The target is emfourin, a protealysin inhibitor from an unclassified Zunongwangia: MKIHCAKSGGFMGRLQSCTLELDELNPSENEAFKEVVKKKDLRDENARDSFVYCFSFEENNIPKEINIEESLIQENMQAFIDKVNSKLT

The starting antibody Fv, numbered sequentially along each chain, is: VH: QVQLVQSGAEVRKPGASTKVSCKASGYTFTDFAIHWVRQAPGQGLEWMGIIRIYFGYTTYAQKLQGRVTMTRDTSTSTVYMELSSLRSEDTAVYYCARPPDDTTLQLSGLEYWGQGTLVTVSS VL: QSVLTQPSSVSGTPGQRVTISCSGSSSIIDPFGVNWYQQLPGTAPKLLIYGNNNRPSGVPDRFSGSKSGTSASLAISGLQSEDEADYYCAAVDVSVFTYVFGGGTKLTVL

A model of the two together, with the target as the first chain:
């Protein structure tokens, strides 16, 4: 399964992206990704110039998109977010 | 019924700006992104960009980066597309469009379309 | 130049099957598949096919889509005079998170 990742925003206004294979994730990264998949879209109404992460993938052959403002990333997601950040270009 | 109703036709001079509106009804406005697509006379479809309504963030076609701005007003369920530094080649019909009901993927097929807004750029 | 390549025109006679091709790089064609639009003169485009082979409700089953190797195809069976229109393929470019249309194909029904 491929996970298409984008990071948008910040005061530079740049889009960075990468594509991950699910089998590239170590166990802690995989558990963190499962926590991301449980989320509904999260927005911090007070955030200005913050980054938004967008993850697009298929779950049971259904395309899905999840959007999370950086300020709302939880500790149990961080291993996956760190993996994403290491691959963003 | 999902409806996207756009503002009326416009005539502009080169170097000016245009701002086209798209009022949405018949669904929860913040649940779906709005795309903008234009078509010059006798030409094909050109994707301009997307605004994700809930978050307010945008992605634009690279050719238009720096000239296009998309915004939304959730209190009126309206999206705006502004194109600046107009040239004659910006003469086109401008469409807003929305993804299908059953997807969370916003960069997807475009099921619902506005009626189109003709913007003519002439001296 | 479009990054999705379509023939400029195709033709057929009533009752025939015609196909319209759409080709592009794998980073565009593969991730979420190809969508197809019909555009009648003076009207907004209509979504016919999404994700290579899915039909929205209300689209006749004589419209079908497929993907083979480096390209996608729209097939129209039982060609009718009202099928005369412009047809566009489109897909997501996941490398930059944008949407891309092909150049369009004019279908003439002889």
């Amino acid at each position: 399964m491929k996970i298409h990742c984008a990071k948008s925003g910040g005061f530079m206004g740049r889009l960075q992206s990468c594509t991950l294979e699910l089998d590239e994730l170590n166990p802690s990264e995989n558990e963190a990704f499962k926590e991301v998949v449980k989320k509904k879209d999260l927005r911090d109404e007070n955030a200005r110039d913050s980054f938004v992460y967008c993850f697009s993938f298929e779950e049971n052959n259904i395309p899905k998109e999840i959007n999370i403002e950086e300020s709302l990333i939880q500790e149990n997601m961080q291993a996956f977010i760190d993996k994403v950040n290491s691959k963003l270009t | 019924q999902v409806q996207l109703v756009q503002s009326g036709a416009e005539v502009r001079k080169p170097g000016a700006s245009t701002k086209v509106s798209c009022k949405a009804s018949g669904y929860t406005f913040t649940d779906f992104a709005i795309h903008w697509v234009r078509q010059a006379p006798g030409q094909g479809l050109e994707w301009m960009g997307i605004i994700r309504i809930y978050f307010g963030y945008t992605t634009y076609a690279q050719k238009l980066q720096g000239r296009v701005t998309m915004t939304r007003d959730t209190s009126t369920s309206t999206v705006y597309m502004e194109l600046s530094s107009l040239r004659s080649e910006d003469t086109a019909v401008y469409y807003c469009a929305r993804p299908p009901d059953d997807t969370t993927l916003q960069l997807s097929g475009l099921e619902y379309w506005g009626q189109g807004t003709l913007v003519t750029v002439s001296s | 130049q479009s990054v999705l390549t379509q023939p400029s025109s195709v033709s057929g006679t009533p009752g025939q099957r015609v196909t319209i091709s759409c080709s592009g790089s794998s980073s565009i064609i593969d991730p979420f598949g190809v969508n197809w639009y019909q555009q009648l003169p003076g009207t907004a485009p209509k979504l016919l096919i999404y994700g290579n082979n899915n039909r929205p409700s209300g689209v006749p089953d004589r419209f079908s889509g497929s993907k083979s190797g480096t390209s996608a195809s729209l097939a129209i069976s039982g060609l009718q005079s009202e099928d005369e229109a412009d047809y566009y393929c489109a897909a997501v470019d996941v490398s930059v998170f944008t949407y891309v249309f092909g150049g369009g194909t004019k279908l003439t029904v002889l």

The site is mostly β-strand. Heavy CDR-H2 covers target S8, V52, N67 and the charged group D41, R43 and E69, while CDR-H3 runs beside target P63 and E65. The light chain meets target H4, C5, A6, L15, S17 and S56. All structures and binding effects described here are computed, and none has been measured.

Trial 1 combines heavy Y54→K and Y57→F, and the calculation strongly disfavors it. Y54 lies against target R43, while Y57 covers target S8, V52 and N67 and hydrogen-bonds to N67. The variant cannot be placed reliably. Lysine would bring a positive charge near R43 and phenylalanine lacks the hydroxyl, but their effects cannot be separated.

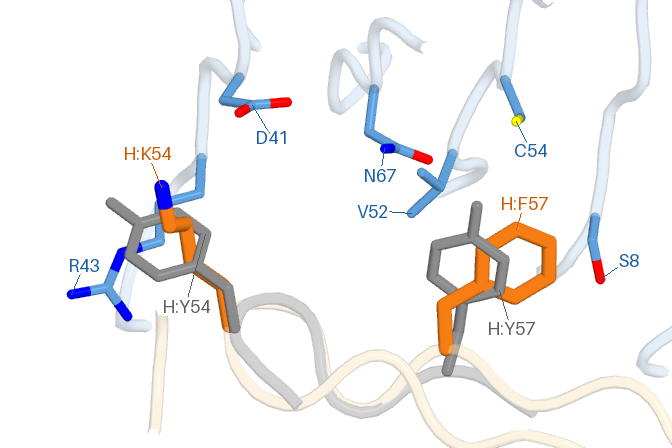
Heavy Y57→F and Y54→K near target S8, R43, V52 and N67, with old side chains gray, new ones orange and target residues blue. These views use one predicted model apiece and draw its polar contacts as dashes; only those that persist from model to model count as bonds in the text.

In trial 2, heavy T58→V and L105→V with light F32→I make the modelled interaction much weaker. T58 has no lasting contact, but L105 rests on target P63, and F32 spans target H4, S56 and P63. No dependable pose emerges, perhaps because two shorter, β-branched side chains cover the proline poorly.

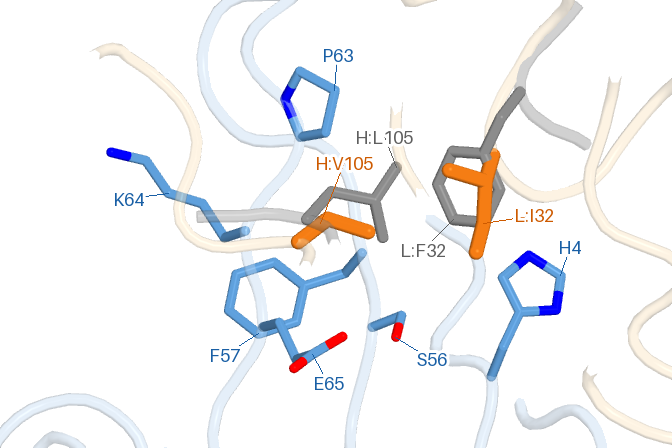
Light F32→I and heavy L105→V around target H4, S56 and P63.

Trial 3 pairs heavy Q106→N with light F97→S, and the predicted effect is strongly negative. Q106 lies along target E65 and hydrogen-bonds to it through its own backbone. F97, in CDR-L3, covers target H4, C5, A6, L15 and S17. The binding mode becomes uncertain, plausibly because serine cannot replace that broad ring, though the shortened heavy residue may contribute.

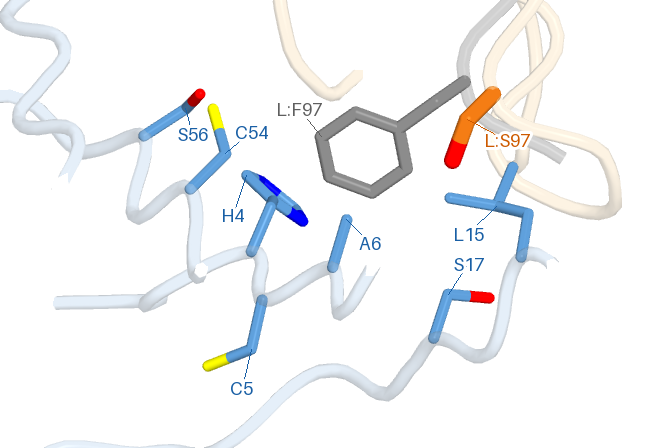
Light F97→S, laid onto the earlier pose, with target H4, A6, L15 and S17.

Heavy L107→I, alone in trial 4, is heavily disfavored by the calculation. This CDR-H3 leucine only grazes target E65, yet its isomer leaves no trustworthy pose. The contacts do not explain this; branching next to the backbone may disturb the loop.

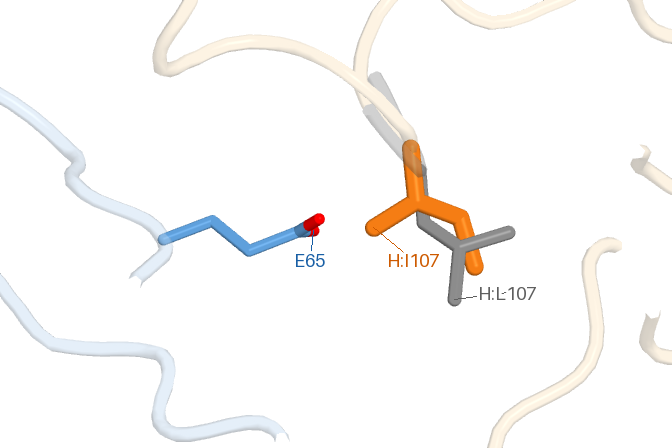
Heavy L107→I, laid onto the earlier pose, beside target E65.

With heavy G56→R in trial 5, the modelled interaction gets stronger. The CDR-H2 glycine has no regular partner, whereas arginine reaches lightly to target D44, A47, R48 and E69. The two acidic residues may welcome its charge, although no salt bridge appears. This variant becomes the current lead.

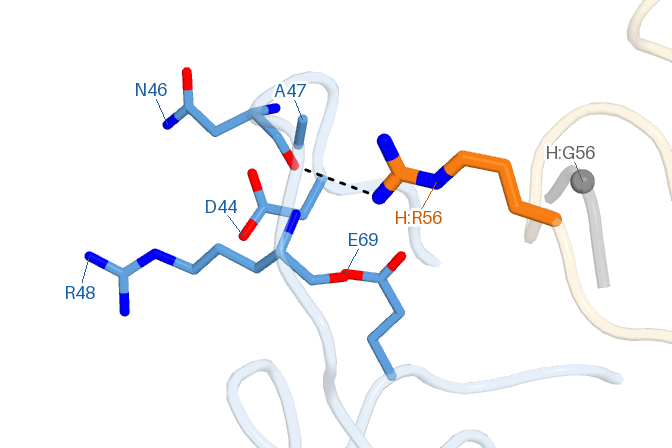
Heavy G56→R near target D44, A47, R48 and E69.

Trial 6 introduces heavy D31→Y, Y57→D and L105→F, with a sharply negative predicted effect. In the current lead, D31 of CDR-H1 makes no persistent contact, Y57 covers target S8, V52 and N67, and L105 meets target P63 through both side chain and backbone. The variant finds no reliable placement. A carboxylate beside V52 is a plausible liability, but no replacement is isolated.

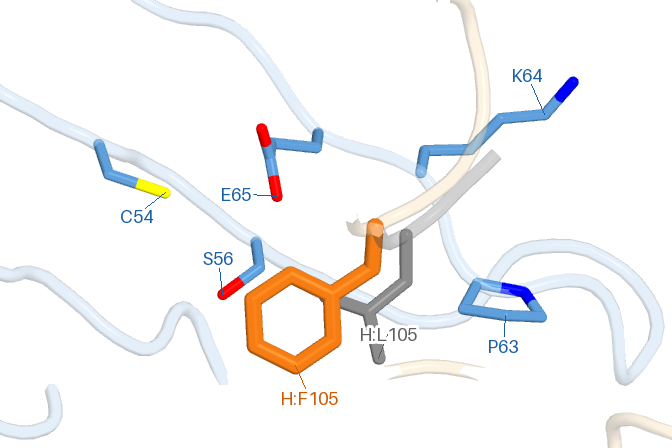
Heavy L105→F with target S56, P63 and E65.

The calculation strongly disfavors trial 7, which joins heavy D31→F and T103→Y to light F97→L. D31 has no stable partner, and T103 only skims target P63, K64 and E65. The pose is again unresolved. Leucine may fill too little of the patch under F97, or the new heavy-chain rings may be hard to accommodate.

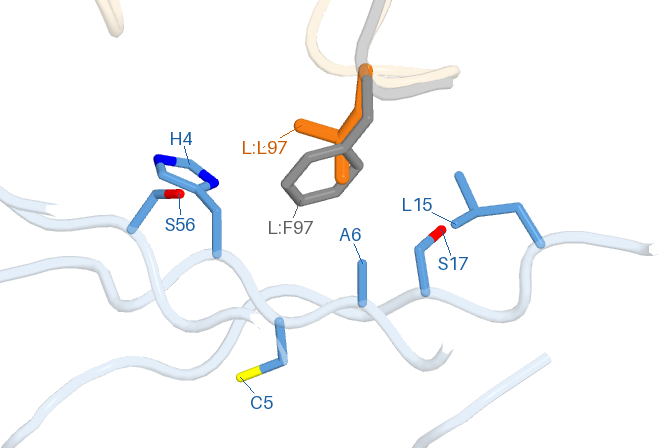
Light F97→L, laid onto the earlier pose, with target H4, A6, L15 and S17.

Trial 8 tests heavy T104→D, and the modelled interaction weakens greatly. The threonine brushes the target from I62 to E65. Aspartate loses that contact, and light F32 also leaves target F57. Repulsion from E65 could be displacing CDR-H3.

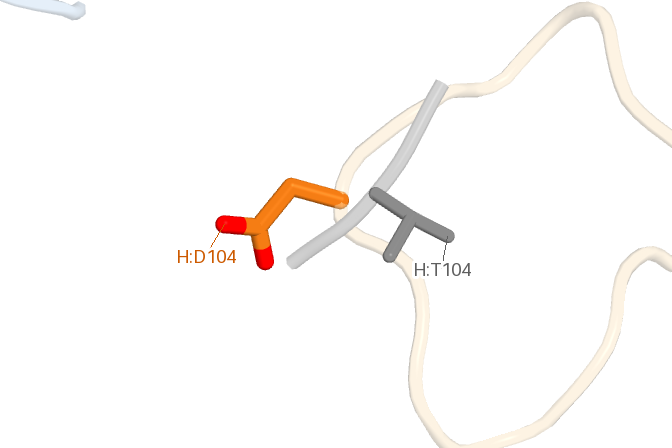
Heavy T104→D, with the old binder laid onto the new pose and no target residue close enough to draw.

For heavy Y57→M and light S95→I in trial 9, the predicted effect is positive. Methionine keeps target S8 and V52, gives up N67 and its hydrogen bond, and gains C54. Its flexible, nonpolar chain may suit the valine and cysteine. Light I95 makes a backbone hydrogen bond to target S17, which the current lead's serine merely grazes, while heavy F55 loses target L42. The credit cannot be divided, and both replacements join R56 in the current lead.

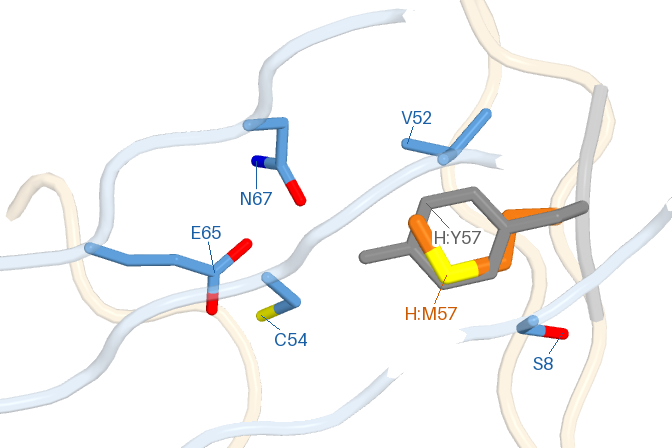
Heavy Y57→M among target S8, V52, C54 and N67.

Trial 10 brings heavy Y54→G and L105→F together with light V96→L, and the calculation favors it. Glycine gives up the ring's contact with target R43, keeping only a slight approach to R43 and E69. F105 holds target P63 and extends to S56, while light 96 stays marginal to target L15. Heavy F55 regains target L42, and light F97 adds target C54. The gain may come from this wider nonpolar coverage, and all three replacements are carried forward. L105→F was also in trial 6, so either its companions there were responsible or it depends on context.

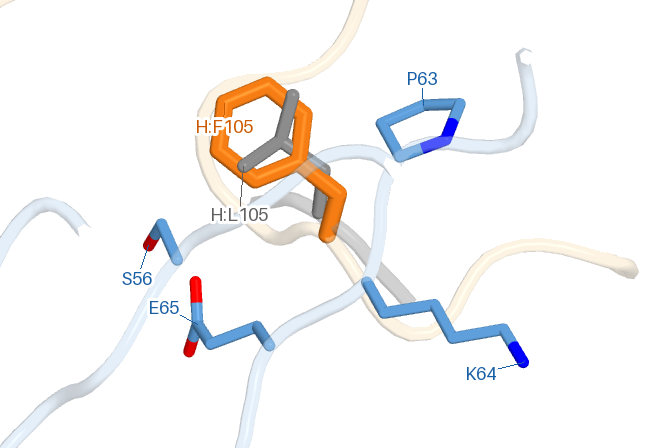
Heavy L105→F beside target S56 and P63.

In trial 11, heavy T103→H with light F32→Y and L96→I has a strongly negative predicted effect. Y32 keeps the ring's contacts and adds hydrogen bonds to target S56 and the backbone of S56 and F57. However, heavy 103 loses its faint touch on target P63, heavy F105 leaves S56, and light F97 leaves S17. Heavy T104 now bonds to target E65 backbone to backbone, and light 96 remains peripheral. The added hydrogen bonds evidently do not offset the other changes.

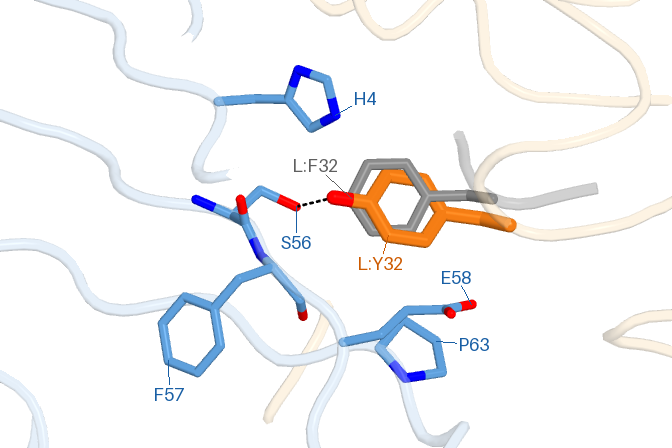
Light F32→Y with target H4, S56, F57 and P63.

Heavy L107→F in trial 12 leaves the modelled interaction essentially unchanged. The slight contact with target E65 disappears, as does that of light F97 with target C54. Since a larger ring is tolerated, the isoleucine result probably reflects shape rather than bulk. The current lead keeps leucine.

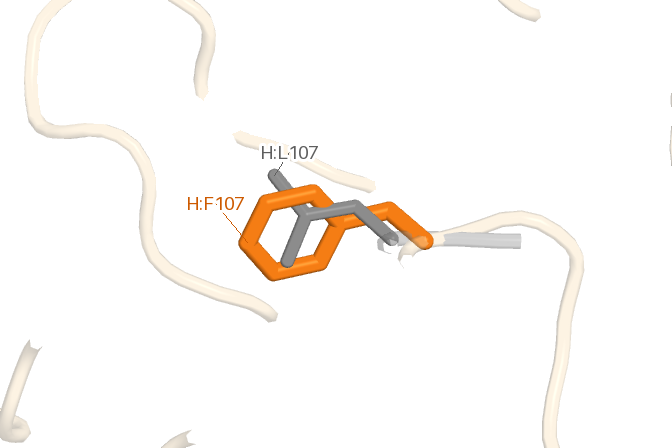
Heavy L107→F, with no target residue close enough to draw.

Trial 13 combines heavy T104→Y and Q106→L with light F32→E, and the modelled interaction becomes far weaker. T104 and Q106 both hydrogen-bond to target E65, and F32 sits against target H4, S56, F57 and P63. No credible pose remains. The variant alters two polar residues at once and puts a charge where a ring fitted, and either could be costly.

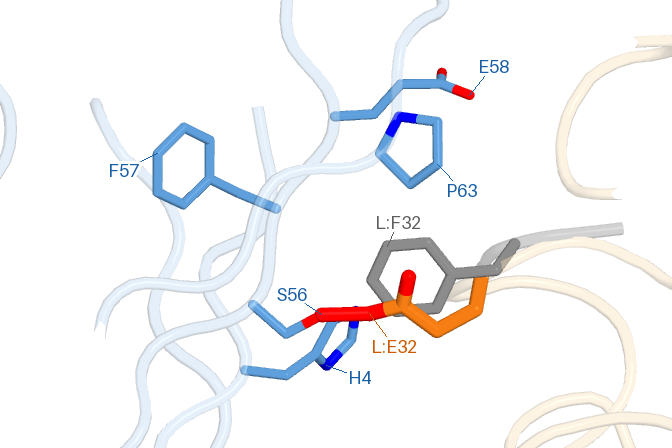
Light F32→E near target H4, S56, F57 and P63.

The predicted effect of heavy T58→L in trial 14 is neutral. Both side chains just reach target S8, so the extra hydrocarbon seems to have little to cover. The current lead retains threonine.

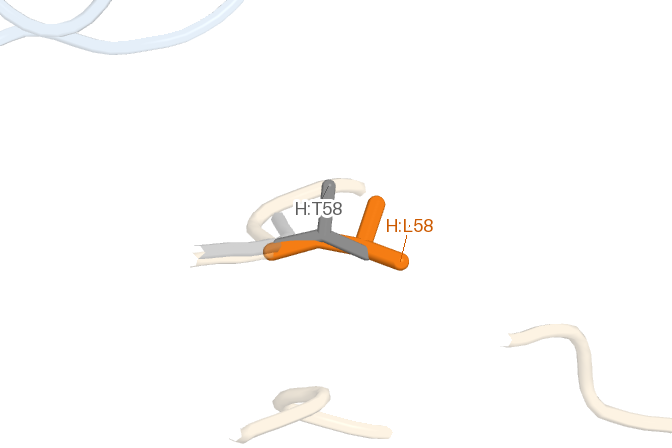
Heavy T58→L, with no target residue near enough to show.

Trial 15 makes heavy R52→F, M57→T and F105→Y, and is strongly disfavored by the calculation. R52 forms a salt bridge with target E65, M57 covers target S8, V52 and C54, and F105 covers target S56 and P63. The variant has no well-defined pose. Losing the salt bridge is an obvious suspect, though both nonpolar contacts also acquire hydroxyls.

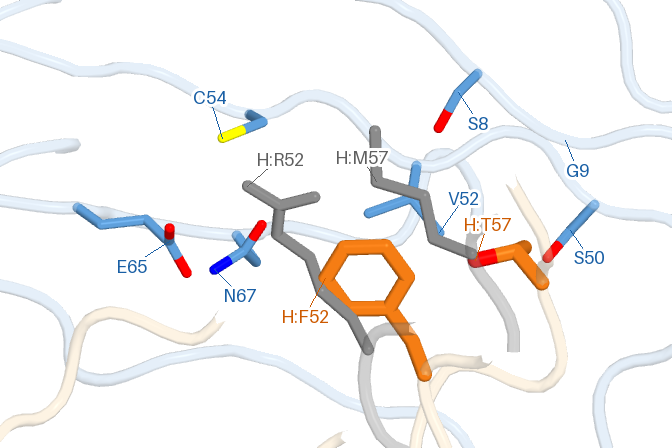
Heavy M57→T and R52→F near target S8, V52, C54 and E65.

The best design comes from trial 10 and carries heavy Y54→G, G56→R, Y57→M and L105→F with light S95→I and V96→L: VH: QVQLVQSGAEVRKPGASTKVSCKASGYTFTDFAIHWVRQAPGQGLEWMGIIRIGFRMTTYAQKLQGRVTMTRDTSTSTVYMELSSLRSEDTAVYYCARPPDDTTFQLSGLEYWGQGTLVTVSS VL: QSVLTQPSSVSGTPGQRVTISCSGSSSIIDPFGVNWYQQLPGTAPKLLIYGNNNRPSGVPDRFSGSKSGTSASLAISGLQSEDEADYYCAAVDVILFTYVFGGGTKLTVL

Its predicted binding is far stronger than that of the start. The interface is modelled with confidence and includes a salt bridge from heavy D31 to target R43.

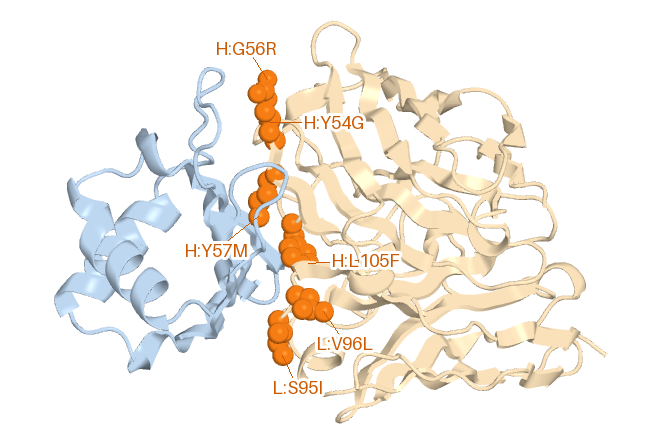
The final complex, with the target pale blue, the binder pale orange and side chains that differ from the start as orange spheres.

Against this target, the predictions favor nonpolar coverage of the strands: light F97 over target H4, A6, L15 and C54, light F32 and heavy F105 around target S56 and P63, and flexible heavy M57 at target V52 and C54. Heavy F55, never varied, covers target D41 to R43, N67 and E69. Polar partners complete the interface, with heavy R52, T104 and Q106 at target E65, heavy D31 at target R43, and the backbone of light I95 at target S17. Arginine is favored at heavy 56, near target D44 and E69, while heavy 58 accepts leucine without gain.

The clearest things to avoid are aspartate at heavy 104 and isoleucine at heavy 107. On the less direct evidence of combined replacements, the predictions also discourage shrinking the light-chain rings, making them more polar, or removing the arginine that pairs with target E65.